# Changing a nanobody against a DUF982 domain-containing protein

The target was a DUF982 domain-containing protein from Phyllobacteriaceae.

Target sequence: MAGEAAVQFSVSVWVRDGEIGVSPISTVEEALAFIKEWPVDKRGPLYFVASNSLESAVSKSIAADEARARFMDFCDEAGVLAEGRIAL

Starting nanobody, numbered sequentially along its chain: QVQLQESGGGLVQAGGSLRLSCAASGSIFEIYLMGWYRQAPGKQRELVAHSYIDGYIKYADSVKGRFTISRDNAKNTVYLQMNSLKPEDTAVYYCNAIVVRGEYDAEDYWGQGTQVTVSS

The predicted pose of the binder on its target:
């Protein structure tokens, strides 16, 4: 019953949580919740690609780890990836 | 309406080098990033390197110091120089591009892939 499992990433994505903390994002649903709060005026091209990929993974049109790759790209651009580039 | 064409794959001995190329053609407004992913048999596709339009470059930890990405914006082409190749680098390498179509519109394009095989 593969359809009963959460839509898990094979490896969590670690994001900055405030100024000094980090938090794991382990599922497509957690990633969607994270990006839904991103300010509209800071949404660049990778936000839209990640959002579309995550929605597709919810509907199981693509694999969760494919959406993970797009989500990581967004997080790095946004400066929230724990070992990624700094925003601004 | 954008096509990505990879080249440069092949068979090489461990410790050797290869250079991959990927040219983008078609109705191109602005290529926001170009880069490379790879997928080994039985594994998930993983990032190798990205080259952003603003000059930012991201590498996977497993290739840092061995691989170098570069970009020729005049030719809409990205290159991956792969040195000190290891058998674990064996994979199909895919070119990726994010093309901006408008202020809030971007599209994700993939090449067909090129095989890299590193023998021990």
């Amino acid at each position: 019953m593969a359809g009963e499992a959460a839509v898990q990433f094979s490896v969590s994505v670690w994001v900055r949580d405030g100024e000094i903390g980090v938090s794991p994002i382990s599922t497509v649903e957690e990633a969607l919740a994270f990006i839904k709060e991103w300010p509209v005026d800071k949404r660049g091209p990778l936000y839209f690609v990640a959002s579309n990929s995550l929605e597709s993974a919810v509907s199981k049109s693509i694999a969760a780890d494919e959406a993970r790759a797009r989500f990581m790209d967004f997080c790095d651009e946004a400066g929230v990836l724990a070992e990624g580039r700094i925003a601004l | 309406q954008v096509q990505l064409q990879e080249s440069g794959g092949g068979l090489v001995q461990a410790g050797g080098s290869l250079r991959l190329s990927c040219a983008a053609s078609g109705s191109i407004f602005e290529i926001y990033l170009m880069g490379w992913y790879r997928q080994a048999p039985g594994k998930q596709r993983e990032l190798v390197a990205h080259s952003y339009i603003d000059g930012y470059i991201k590498y996977a930890d497993s290739v840092k110091g061995r691989f170098t990405i570069s970009r020729d914006n005049a030719k809409n082409t990205v290159y991956l120089q792969m040195n000190s190749l290891k058998p674990e680098d064996t994979a199909v390498y895919y070119c990726n591009a994010i093309v901006v179509r408008g202020e809030y519109d971007a599209e994700d394009y993939w090449g067909q892939g090129t095989q890299v095989t590193v023998s021990s």

All structures and effects described here were computed, and none was measured.

1. With Y56W in CDR2 and I98K in CDR3 applied, binding to the target was presumably reduced. One change enlarged an aromatic ring, and the other put a positive charge in place of a hydrophobic side chain. Neither the starting nanobody nor the variant could be placed reliably on the target, so no contact explained the difference. The starting sequence remained the template, the best design so far.

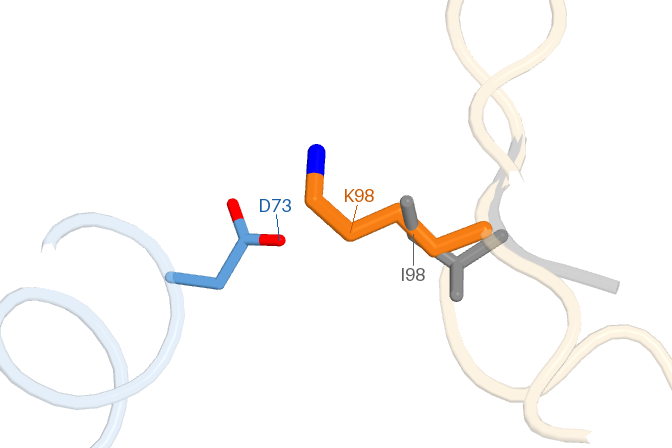
I98K near target D73, with the old binder laid onto the new pose; in the close-ups the old side chain is gray, the new one orange and target residues blue. Dashes in these pictures mark polar contacts in a single prediction; the text counts only contacts that most of the models share.

2. On the prediction, Y52W in CDR2 with I98R and Y104F in CDR3 would make binding weaker. Position 98 again received a positive charge, while one tyrosine grew and another lost its hydroxyl. The placement stayed uncertain, leaving the cause unknown, and the template was kept.

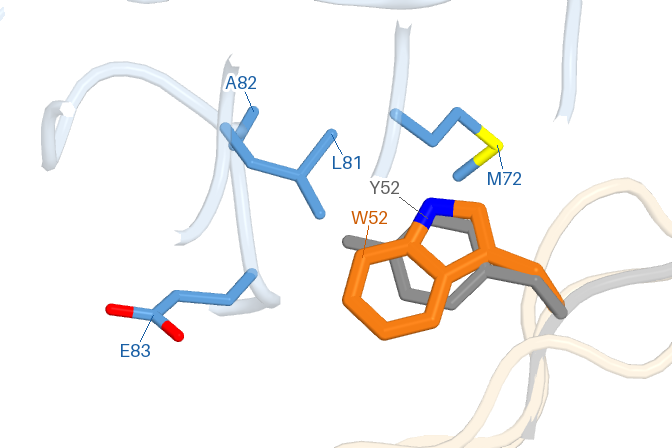
Y52W with target M72, L81, A82 and E83, the old binder laid onto the new pose.

3. The CDR3 mutant I98V, R101E, Y104G, D108P was classified as reducing predicted affinity. Glycine generally loosens a loop and proline constrains it, so these changes may have reshaped CDR3 as well as reversing a charge. No dependable model of the complex emerged to test that idea, and all four were dropped.

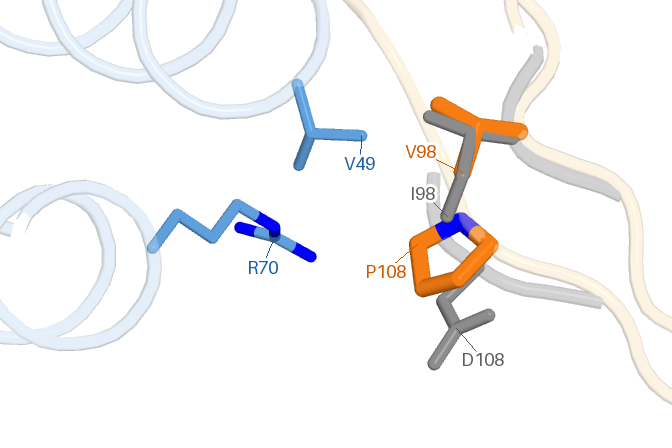
I98V and D108P with target V49 and R70, the old binder laid onto the new pose.

4. The Y52E, I98L, D108T variant showed poorer predicted binding. It added an acid to CDR2, removed one from CDR3 and kept position 98 hydrophobic. Again there was no settled binding mode from which to read a reason, and the template stood.

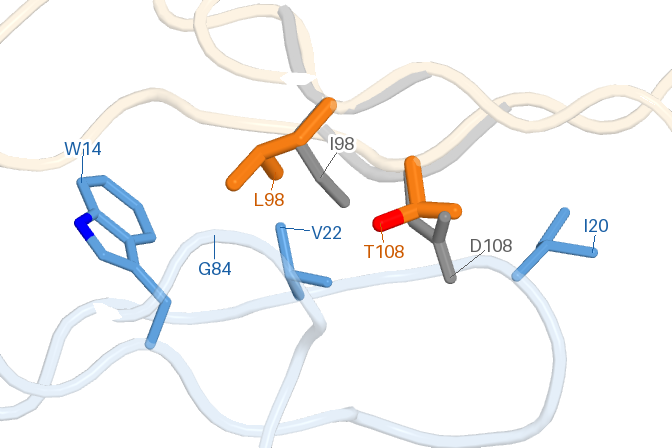
I98L and D108T with target W14, I20, V22 and G84, the old binder laid onto the new pose.

5. Predicted engagement of the target by the N96D, V100I, E107Q variant intensified, and the nanobody now took a well-defined position. In CDR3, D96 lay against target R70 and formed a salt bridge with it, despite the like charge of target D73 nearby. I100 rested on target P45, and Q107 only grazed target V49. A charge pair together with a hydrophobic contact plausibly anchored the loop on the target's helices, although no single change could be credited. This variant became the template.

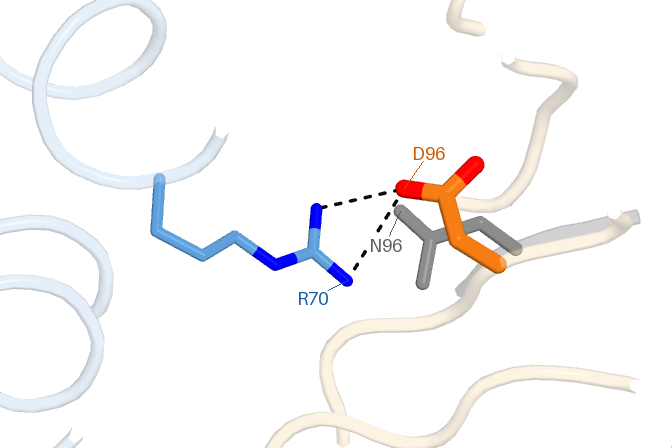
N96D beside target R70.

6. With Y32K, D96P, D108R and Y109Q applied, binding was presumably much reduced. In the template, Y32 of CDR1 had covered target P45 and L46 and hydrogen-bonded to target E77. D96 and D108 had both formed salt bridges with target R70, which Y109 only brushed. The variant removed both acids and put a positive charge where it would probably repel that arginine. It could no longer be placed reliably and was discarded.

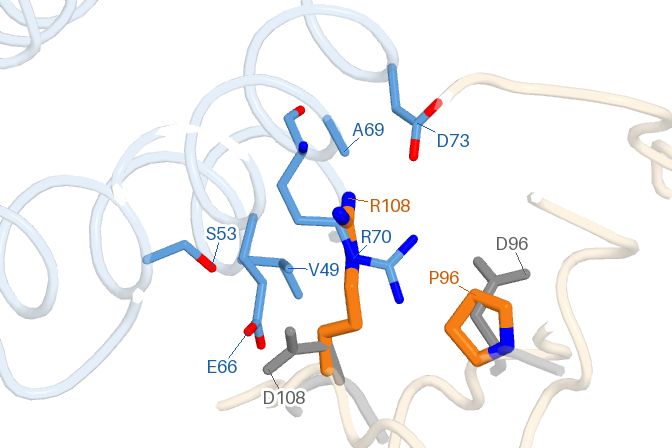
D108R and D96P with target V49, E66, R70 and D73, the variant laid onto the earlier pose.

7. On the prediction, Y32S, L33F and D96G would make binding far weaker, and the defined binding mode was lost. Serine was likely too short to replace the Y32 ring on target P45 and L46, and glycine offered no charge to target R70. The bulkier F33 replaced a leucine that had made only slight contact with target L46. The template was unchanged.

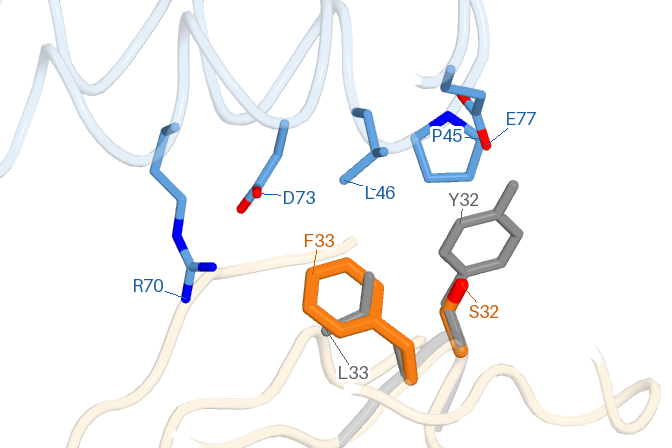
Y32S and L33F with target P45, L46 and E77, the variant laid onto the earlier pose.

8. The CDR3 mutant A97Q, A106S, D108G was classified as strongly reducing predicted affinity. In the template, A97 had skimmed target R70, A106 had sat against target P45, and D108 had touched target V49 while pairing with R70. Making the alanines polar and removing the side chain at 108 may have disturbed this fit, but the variant's position was too uncertain to tell. It was set aside.

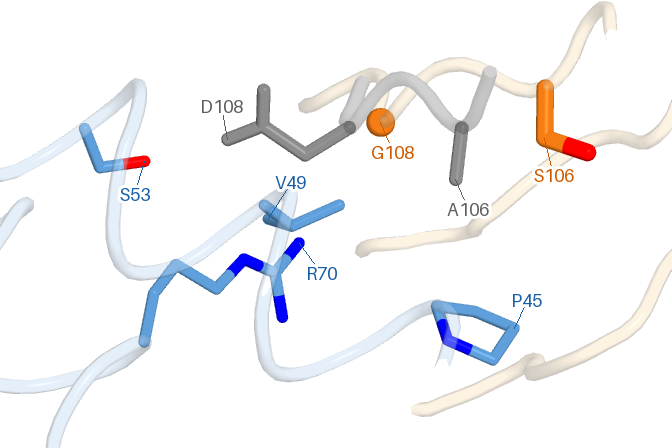
A106S and D108G with target P45, V49 and R70, the variant laid onto the earlier pose.

9. The Y32F, I98Y, Y104V, D108W variant showed much poorer predicted binding and no dependable placement. I98 had nestled among target L46, V49 and R70, so large rings at 98 and 108 may have crowded this region. F32 lacked the hydroxyl for bonding to target E77, and valine replaced the ring that had leaned on target F48. The template was retained.

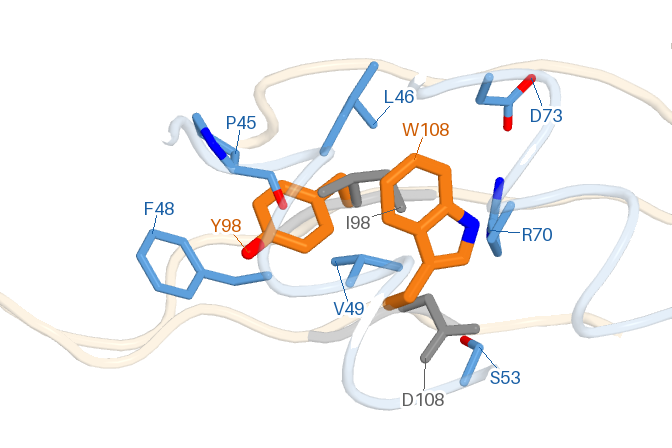
I98Y and D108W with target L46, V49, R70 and D73, the variant laid onto the earlier pose.

10. Predicted engagement by the F29S, Y56R, D96N, D108E variant waned. Position 29 in CDR1 made no lasting contact with either side chain, while R56 gained a salt bridge to target E77 where tyrosine had made no regular contact. E108 kept the bridge to target R70 but left target V49, and neutral N96 lost its hold on R70. Framework Y37 also parted from target A69, and framework Q44 from target V11. These losses apparently outweighed the new bridge, and the template stayed.

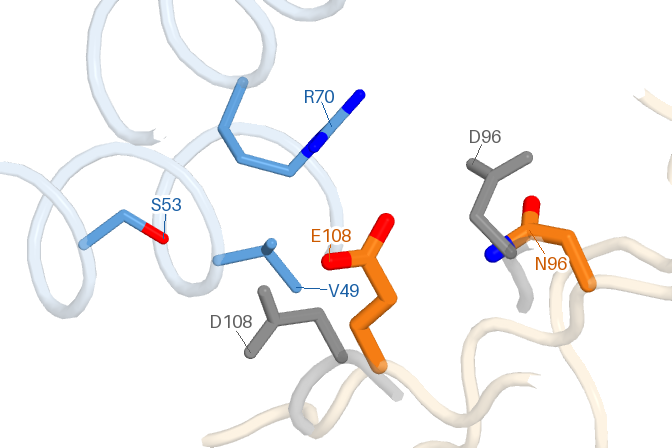
D108E and D96N with target V49, S53 and R70.

11. With D105N and D108S applied in CDR3, binding was presumably greatly enhanced. D108 had paired with target R70 but also lay close to the negative charge of target E66. S108 gave up the salt bridge and the contact with target V49, yet hydrogen-bonded to R70, probably without that repulsion. Position 105 had no lasting contact before or after, though neutralizing it may have suited a site with several acids. The two effects were not separated, and both changes entered the template.

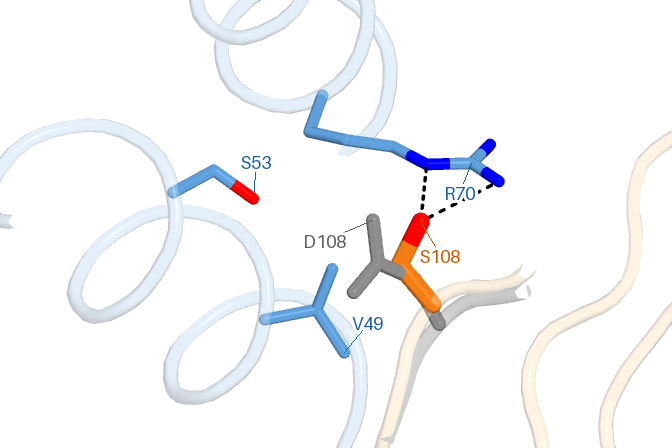
D108S with target V49, S53 and R70.

12. On the prediction, I57T, K58N and Y104D would make binding far weaker. In CDR2, K58 had lain against target D76 in a salt bridge, which N58 reduced to a hydrogen bond. D104 still touched target F48, though an acid offers less nonpolar surface than a ring. Neither residue at 57 held a contact with the target, so any effect there was probably indirect. The template was kept.

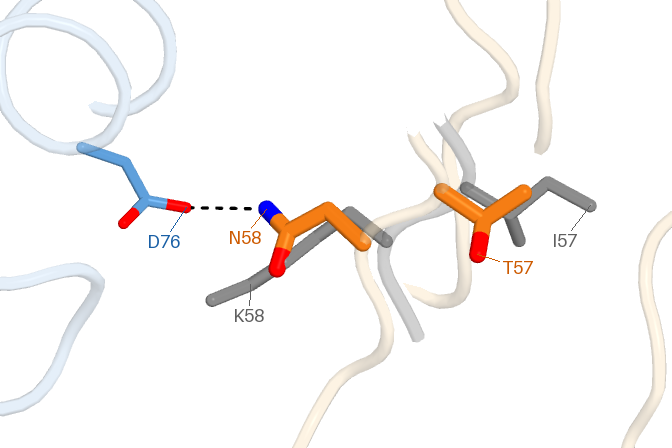
K58N and I57T with target D76.

13. The mutant Y32W, A97D, A106Q was classified as strongly reducing predicted affinity, and its placement became unreliable. Tryptophan may not have reproduced the fit of Y32 across target P45, L46 and E77, or its hydrogen bond to E77. As in step 8, larger polar residues also replaced the alanines beside target R70 and P45. None of the changes was carried forward.

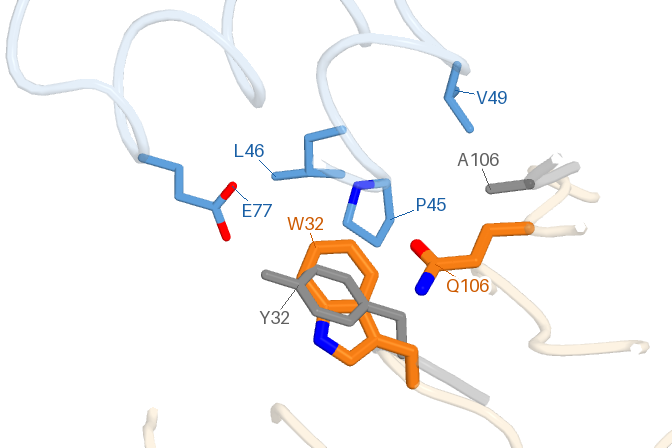
Y32W and A106Q with target P45, L46, V49 and E77, the variant laid onto the earlier pose.

14. The I57T, I98V, S108P variant showed much poorer predicted binding, again without a settled position. Valine shortened the side chain that had met target L46, V49 and R70, and proline removed the hydroxyl that had bonded to R70. I57T, at a position without lasting target contact, had also been present in step 12, but its own effect remained unknown. The template stood.

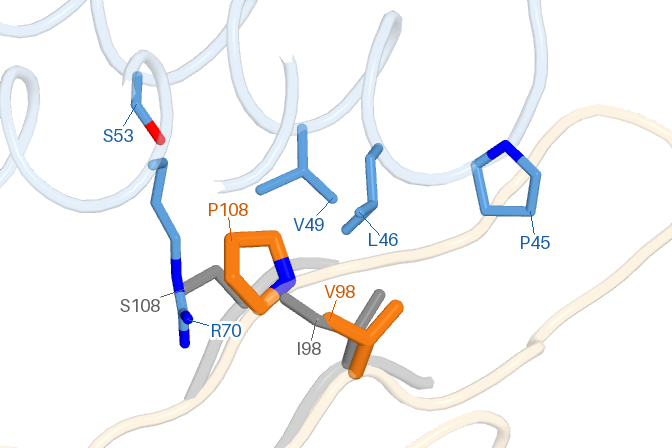
I98V and S108P with target L46, V49 and R70, the variant laid onto the earlier pose.

15. Predicted engagement by the F29S, Y56R, K58N, Y104D variant intensified. R56 formed a salt bridge with target E77, N58 traded the bridge to target D76 for a hydrogen bond, and D104 stayed against target F48. S29 made no lasting contact, but framework D61 gained a backbone-to-backbone hydrogen bond with target R85. K58N and Y104D had also appeared in step 12, so their outcome depended on their company. Here R56 may have restored the positive charge that CDR2 lost at 58, or keeping I57 may have mattered. This variant became the template.

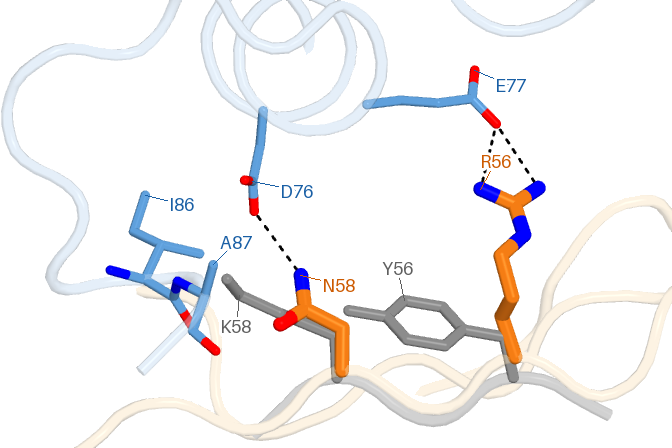
K58N and Y56R with target D76, E77, I86 and A87.

16. With R56N and N58Y applied, binding was presumably much reduced. The salt bridge to target E77 and the hydrogen bond to target D76 both vanished, and neither new residue found a stable partner. Binder L33 and Y52 also left target L46, and Y32 no longer lay against E77. This suggested that the two polar links had helped to seat neighboring side chains. The template was retained.

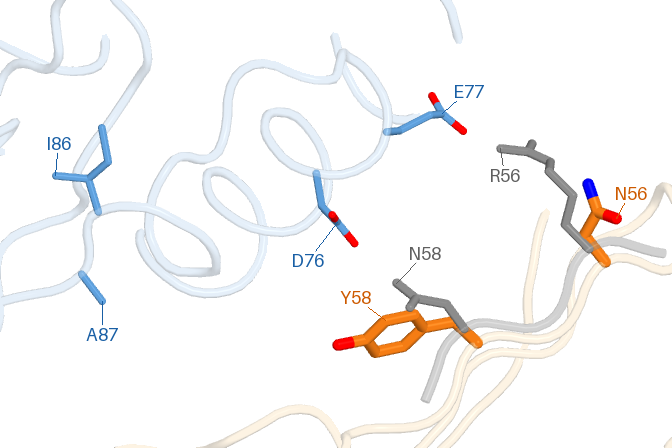
N58Y and R56N with target D76, E77, I86 and A87.

17. On the prediction, Y32H and R56H would make binding weaker. H32 kept only the contact with target P45, giving up L46 and E77, and H56 formed no bridge to E77. Histidine is shorter than either original residue and mostly uncharged, which probably explained these losses. Binder L33 also left target L46, and Q44 lost its hydrogen bonds to target S10 and D65. Both changes were rejected.

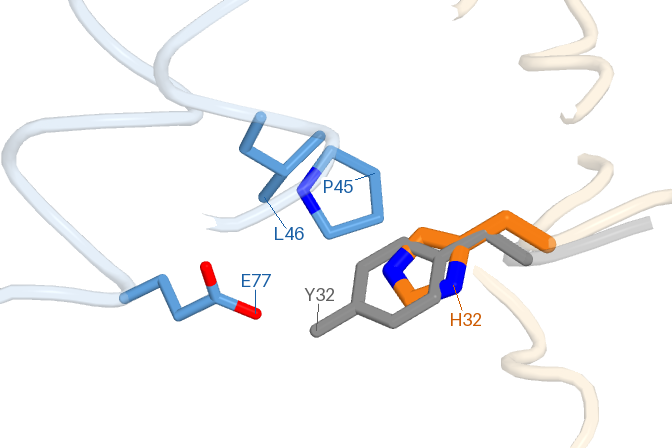
Y32H with target P45, L46 and E77.

The best design overall came from step 15, with a confidently modelled interface and far better predicted binding than the start. It carried F29S, Y56R, K58N, N96D, V100I, Y104D, D105N, E107Q and D108S.

Final nanobody: QVQLQESGGGLVQAGGSLRLSCAASGSISEIYLMGWYRQAPGKQRELVAHSYIDGRINYADSVKGRFTISRDNAKNTVYLQMNSLKPEDTAVYYCDAIVIRGEDNAQSYWGQGTQVTVSS

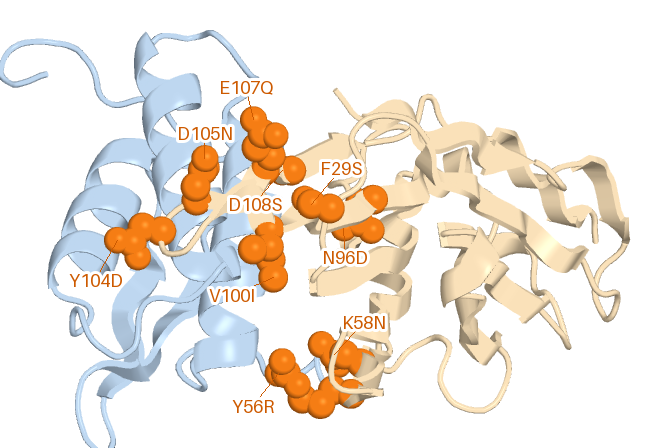
The final complex, with the target pale blue, the binder pale orange and side chains that differ from the start as orange spheres.

The predictions favored nonpolar cover for the target's helical patch at P45, L46 and V49, supplied by binder Y32, L33, Y52, I98, I100 and A106. At target R70 they favored an acid at binder position 96 and a small, neutral hydrogen-bonding serine at 108, where an acid had lain close to target E66. At target E77 they favored the hydroxyl of Y32 and the positive charge of R56, with N58 bonding to target D76. The framework completed the modelled interface: Y37 met target A69 and D73, Q44 met S10, V11 and D65, D61 met R85, and W110 met E66, A69 and R70.

The predictions disfavored replacing binder Y32 or I98, removing the charge at 96 or 56, putting larger polar residues at 97 and 106, and placing proline, glycine or large side chains at 108. Because every step combined changes, these preferences were inferred from groups and were not established for any residue alone.